# Mutating a helical minibinder against a DUF4402 domain protein

Binding a surface rich in carboxylates and small polar side chains poses a chemical problem: these groups are well solvated, and a binder must compensate for the water it displaces. The site on this gammaproteobacterial DUF4402 domain-containing protein was such a surface, with a few aliphatic residues scattered among its strands and loops.

Target sequence: MKNVSIKNIAKKIALVSATAGLSISMINSASAADESFNASMTLLAPITITETNALSFANTESGQLVDVVTAALDSTAAQFTSTGEPSSAVTGSVVETSIVMTTGSGDVTTKQITVDTWSFGGDMNGSGVATYDGSGDLSNLRVGATAHIEAEDIAGAYAGSATFRVTYN

Starting 85-residue binder: SSNLTPAEKAANKKRMDALYAQAERLNVKEAVPGGKMKKYRKLIAAAPGGKEGEKNRKIKRKYKKQQNKILHQIPATLAQAKALQ

Predicted starting complex, target first:
Amino acid sequence: MKNVSIKNIAKKIALVSATAGLSISMINSASAADESFNASMTLLAPITITETNALSFANTESGQLVDVVTAALDSTAAQFTSTGEPSSAVTGSVVETSIVMTTGSGDVTTKQITVDTWSFGGDMNGSGVATYDGSGDLSNLRVGATAHIEAEDIAGAYAGSATFRVTYN
Amino acid sequence: SSNLTPAEKAANKKRMDALYAQAERLNVKEAVPGGKMKKYRKLIAAAPGGKEGEKNRKIKRKYKKQQNKILHQIPATLAQAKALQ
């Protein structure tokens, strides 16, 4: 009967050891290592664009097959101001590769003048690249183009529109 | 401010991006008749009179009409894209 009591004590010791082993295992598996990391982001100022001068072409007598050029630095070139992130580079562009100017009503080729060959100047280089000043301003973005006049184009006032775009580089 | 959900803003951006991509495809498409226009303008300048000049003016007018039909689509496409900004 004493051998049974010793076996019972050994069973209690083994049970305690097994319980202690599980507790040590749970403590070890709950161990963690932490390392901090940095996060960062730069939010750029939103771009605004305002037209300050419309593009126009020199008055031209009808009945000619001729190209009329407004250079980007001409006083009649389009002009825009823009605001954005100080000292940041942007690229200006015209979304349309070509546009049509029209006079009167109707879809008639003799009342239509094609404009293309956009050029850039002022605050922009020839590729349209500019940089906002330290206040986030550009005051002299200039756009020129070529109007293609045809001999059959009727006399009249021609008008159209184009889309100037500015994007951060 | 916006009453749009994040899902609605994402759908609008996706549609806006698709409309700008359409406008770019129209830019590429008009370049073909536009190049033909420039070619025939040059031929007319070199030989403006007679049957040759009249033939070249008819061909140029055909390509001018094709180019302008495409160009007239671009303002509406861009207006739709801008309305989603």

All structures were computer models, and all effects on binding were predicted from them rather than measured. Each variant was made from, and compared with, the best design so far.

## Variant 1: K64I

K64, on binder helix 2, hydrogen-bonded to the backbone of target T109 and Q112, packed against those residues and E150, and formed a salt bridge with D153. With isoleucine there, predicted binding was far weaker. No reliable bound structure emerged, plausibly because isoleucine offers neither charge nor a side-chain hydrogen-bond donor.

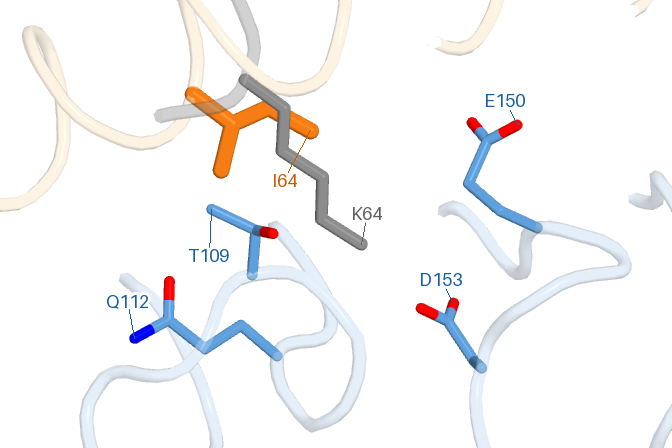
K64I near target T109, Q112, E150 and D153, with the old side chain gray, the new one orange and target residues blue. These views use one predicted model apiece and draw its polar contacts as dashes; the discussion ignores those that don't recur across predictions.

## Variant 2: R41D

R41, on binder helix 1, formed salt bridges with target D67 and E150, hydrogen-bonded to the I149 backbone, and lay against L65 and H148. Aspartate was predicted to diminish binding sharply. The complex could not be modelled with confidence; a negative charge facing these carboxylates was probably repelled.

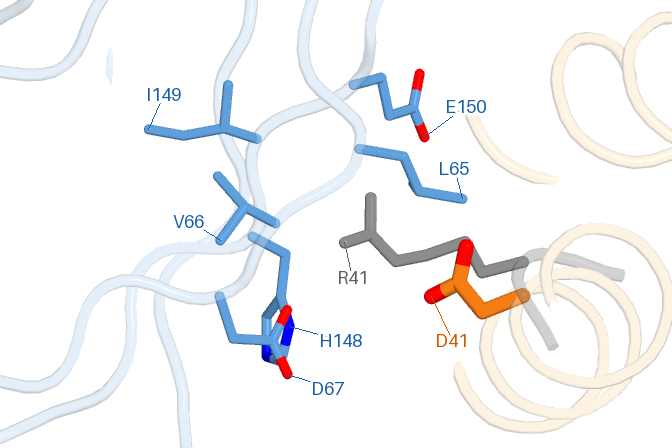
R41D beside target L65, D67, H148, I149 and E150.

## Variant 3: P75Q

P75, in binder helix 2, had no consistent contact with the target. The glutamine variant outperformed the starting design in silico and became the best design so far. Q75 only grazed target S161, and binder K38 lost its salt bridge to target D116, so contacts did not explain the gain. Removing proline, which lacks a backbone NH, may have regularized the helix.

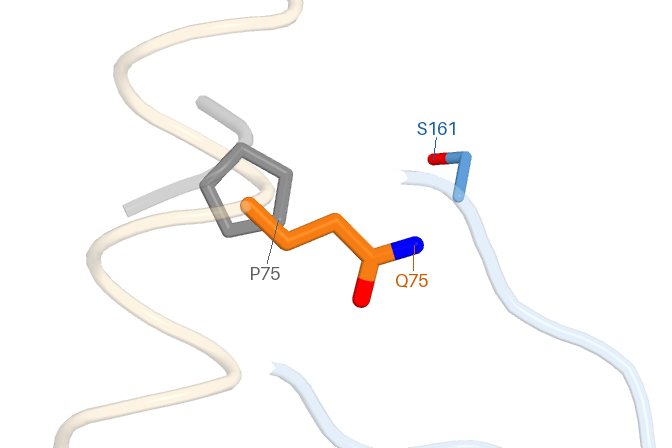
P75Q near target S161.

## Variant 4: K64Y

Tyrosine replaced the binder lysine that engaged target D153 and the T109 and Q112 backbone. Predicted affinity was much lower. No dependable pose was found, suggesting that a bulky, neutral ring could not stand in for a flexible cation.

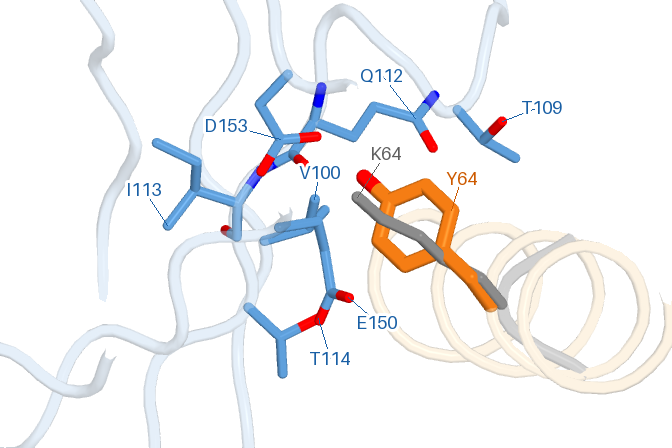
K64Y overlaid on the earlier design's pose, near target T109, Q112, E150 and D153.

## Variant 5: L71A

L71, on binder helix 2, rested on target S98, I99 and V100. The alanine variant was expected to be a weaker binder. A71 merely brushed S98 and V100, and although binder N68 gained contacts with target V100 and T114, these apparently did not offset the lost nonpolar packing.

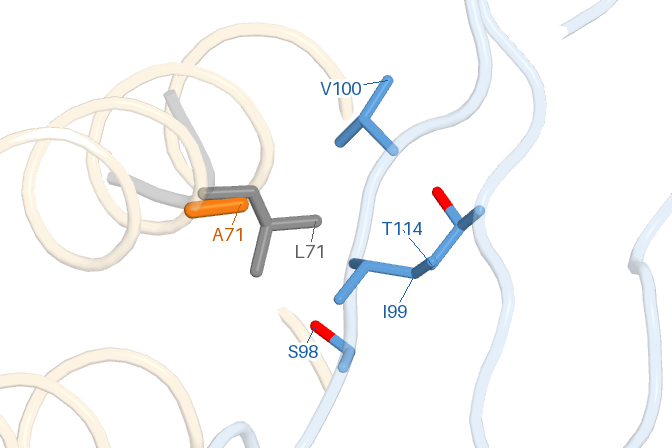
L71A beside target S98, I99, V100 and T114.

## Variant 6: Q67H

Q67, on binder helix 2, made only glancing contact with target T114. Histidine underperformed badly in silico. H67 packed against T114 and salt bridges formed elsewhere, while binder R41 lost contact with target L65. The ring may have shifted the binder, but the contacts did not clearly account for so large an effect.

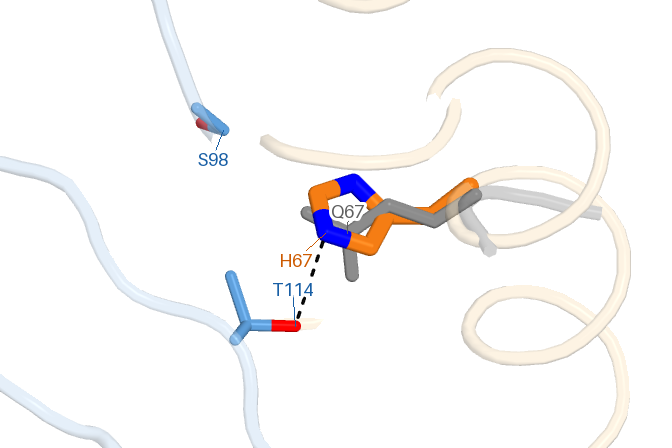
Q67H near target S98 and T114.

## Variant 7: L78Y

L78, on binder helix 2, lay against target V95 and E96. Tyrosine made predicted binding much weaker. Y78 touched the same residues and binder Q75 gained a hydrogen bond to the target S161 backbone, but binder N27 lost its backbone hydrogen bonds to V95 and T97. The larger ring probably crowded N27 away from this loop.

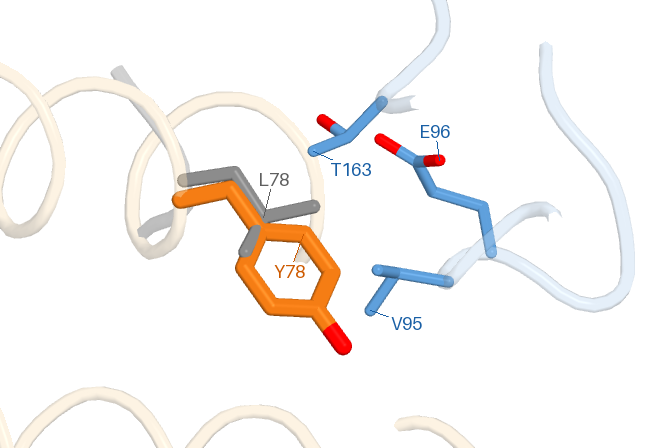
L78Y beside target V95, E96 and T163.

## Variant 8: R41M

Methionine replaced the binder arginine that bridged target D67 and E150. Predicted affinity fell steeply. M41 only packed against E150, and new salt bridges from binder K38 and R61 did not compensate. A long side chain without polar interactions seemed insufficient.

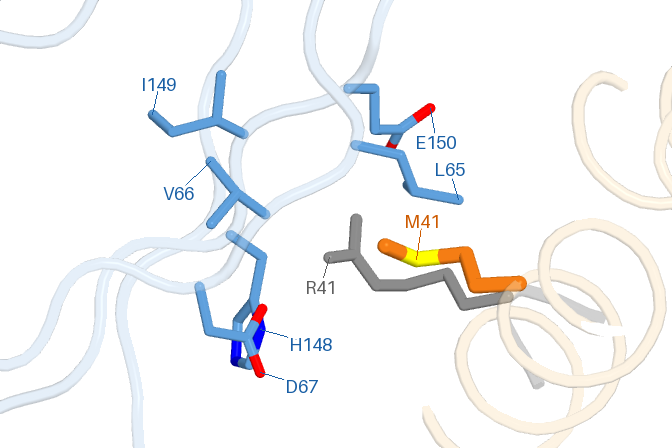
R41M beside target L65, D67, H148, I149 and E150.

## Variant 9: K64R

Arginine replaced binder K64, the partner of target T109, Q112, E150 and D153. This mutation was predicted to diminish binding. R64 kept the backbone hydrogen bonds and the D153 salt bridge and also paired with E152, but it no longer packed against Q112, and binder K60 stopped packing against E150. The shared charge may have limited the damage, with the broader guanidinium fitting less well.

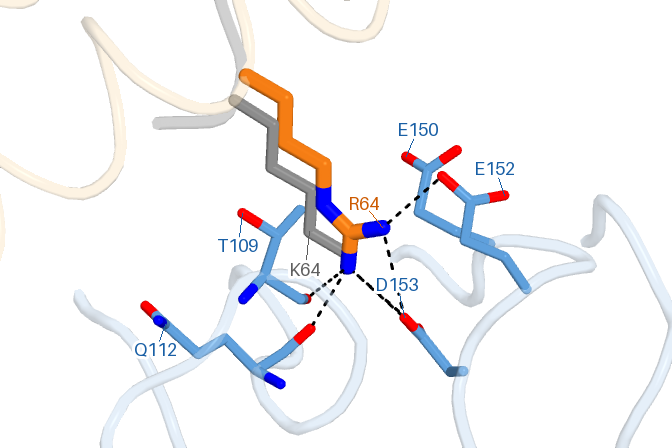
K64R among target T109, Q112, E150, E152 and D153.

## Variant 10: R41Y

Tyrosine replaced binder R41, which lay against target L65 and H148 while pairing with D67 and E150. The variant was expected to be a far weaker binder. Y41 packed against L65 and hydrogen-bonded to D67 and the V66 backbone, but made no salt bridge, and binder N27 and K60 also lost contacts. Neutral hydrogen bonds were apparently a poor substitute for arginine's network.

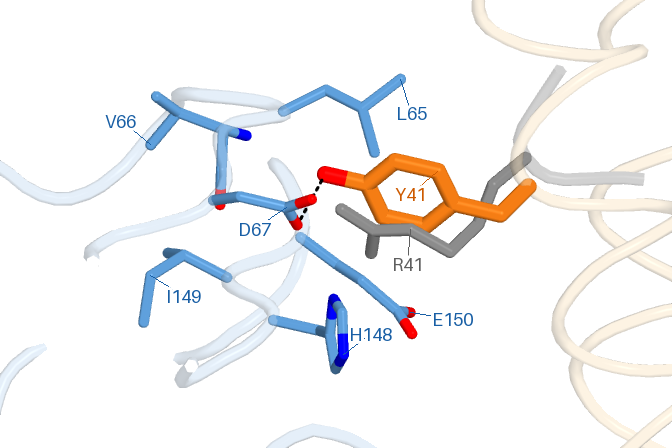
R41Y beside target L65, V66, D67 and E150.

## Variant 11: K64V

Valine replaced the binder lysine that reached target D153 and the T109 and Q112 backbone. It underperformed by a wide margin in silico. As with isoleucine, no credible pose resulted, consistent with a branched hydrocarbon being ill suited to this polar pocket.

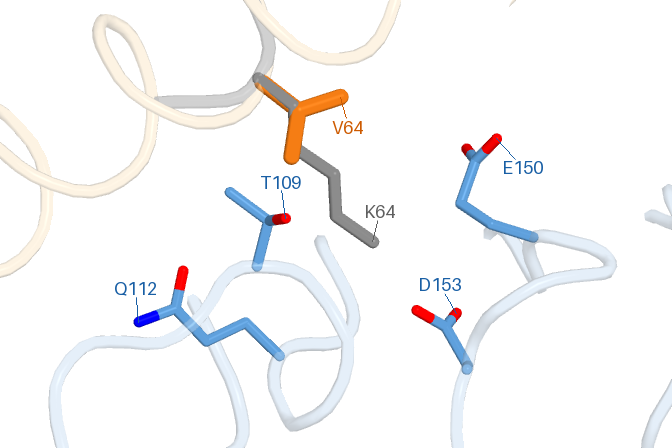
K64V overlaid on the earlier design's pose, near target T109, Q112, E150 and D153.

## Variant 12: N27L

N27, on binder helix 1, hydrogen-bonded to the backbone of target V95 and T97 and packed against E96 and T97. Predicted binding was much weaker with leucine. L27 touched V95 and E96 without hydrogen bonds, and binder R41 lost its contacts with target L65, D67 and I149. The amide probably helped hold helix 1 in register.

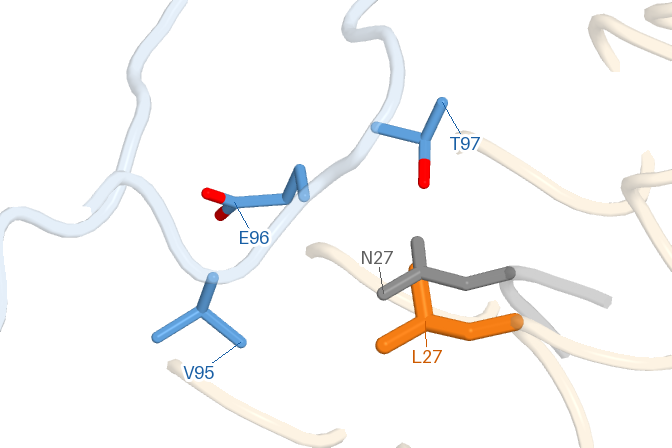
N27L against target V95, E96 and T97.

## Variant 13: R41K

Lysine replaced binder R41, which engaged target D67, E150 and the I149 backbone. Predicted affinity was far lower. Despite the conserved charge, the binder could not be placed reliably, suggesting that the site needed arginine's reach and planar array of hydrogen-bond donors.

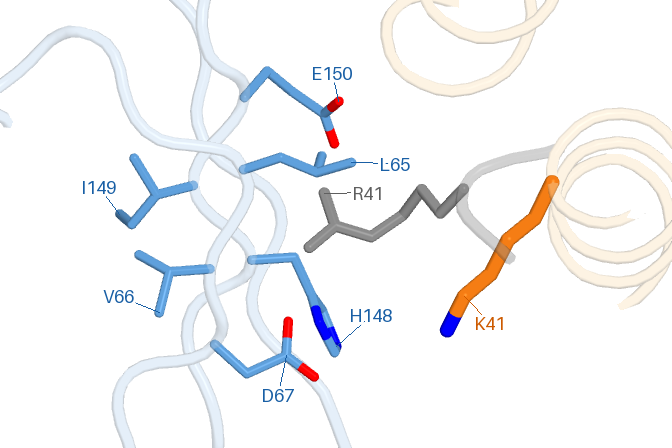
R41K overlaid on the earlier design's pose, near target L65, D67, H148, I149 and E150.

## Variant 14: L78T

Threonine replaced the binder leucine that rested on target V95 and E96. The mutation was predicted to boost binding greatly and was carried forward with P75Q. T78 hydrogen-bonded to and packed against E96, while binder Q75 now lay against target I99 and hydrogen-bonded to the V100 backbone. In contrast to tyrosine, the compact hydroxyl-bearing side chain may have satisfied E96 while letting helix 2 settle closer.

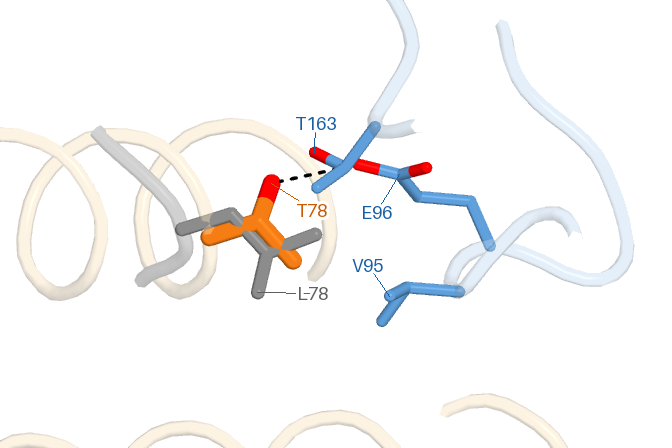
L78T beside target V95, E96 and T163.

## Variant 15: K64S

In the P75Q/L78T design, binder K64 still contacted target T109, Q112, E150 and D153. With serine, predicted binding was weaker. S64 made no persistent target contact, presumably being too short. The loss was milder than with isoleucine, tyrosine or valine, though either the residue or the changed background could explain that.

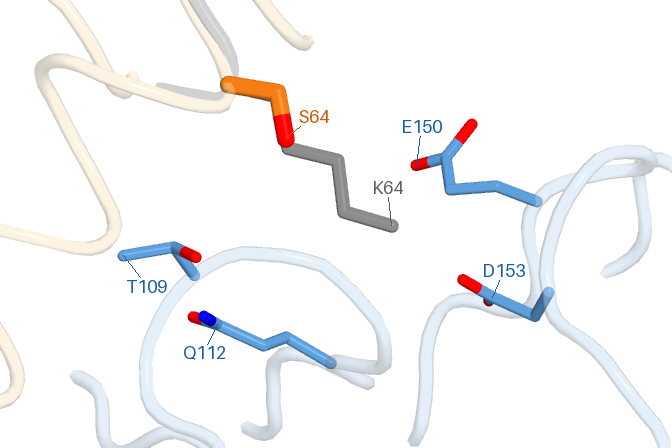
K64S near target T109, Q112, E150 and D153.

## Variant 16: L71A

This mutation was repeated in the P75Q/L78T design, where binder L71 still covered target S98, I99 and V100. Alanine again underperformed in silico. A71 packed only against I99, and new contacts from binder E30 and N68 apparently could not replace leucine's broader coverage.

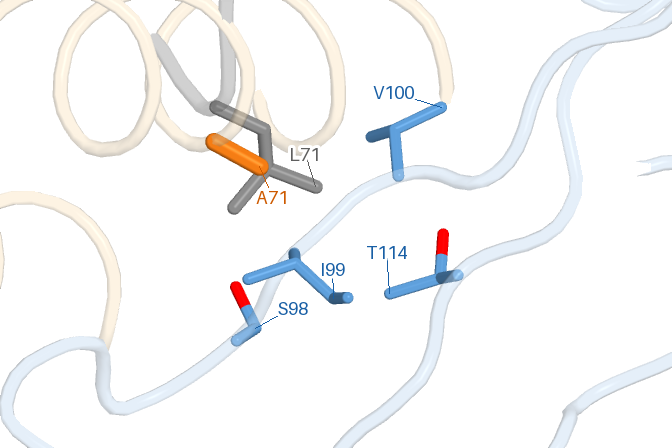
L71A near target S98, I99, V100 and T114.

## The resulting design

The best design overall carried P75Q and L78T. Its interface was modelled with confidence, and its predicted binding was far stronger than that of the starting design.

Final sequence: SSNLTPAEKAANKKRMDALYAQAERLNVKEAVPGGKMKKYRKLIAAAPGGKEGEKNRKIKRKYKKQQNKILHQIQATTAQAKALQ

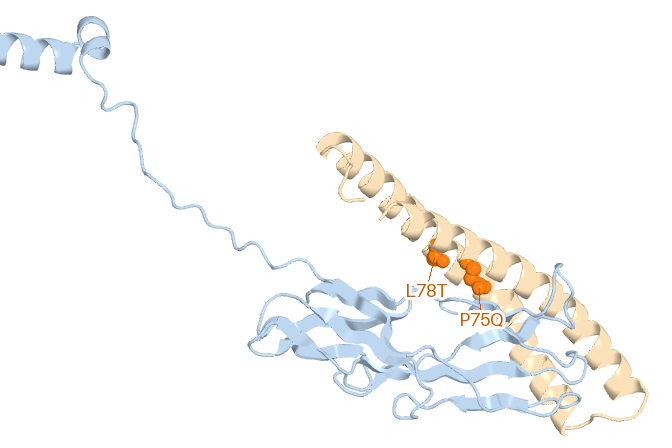
The final complex, with the target pale blue, the binder pale orange and the mutated side chains as orange spheres.

## What the predictions favored

The predictions favored specific cations facing the target's acidic patch: arginine at binder position 41 for target D67 and E150, and lysine at 64 for D153 and the T109 and Q112 backbone. Every replacement tried at either position lowered predicted affinity, even those preserving charge. Binder K60 also paired with target E150 and E152, but was not varied.

Along the target's V95–V100 stretch, the models favored asparagine at binder position 27 for backbone hydrogen bonds, leucine at 71 for nonpolar packing, glutamine over proline at 75, and a small, polar threonine at 78 facing target E96. They disfavored rings at binder positions 67 and 78, truncation at 71, and trading the polar interactions of 27, 41 or 64 for hydrophobic contact.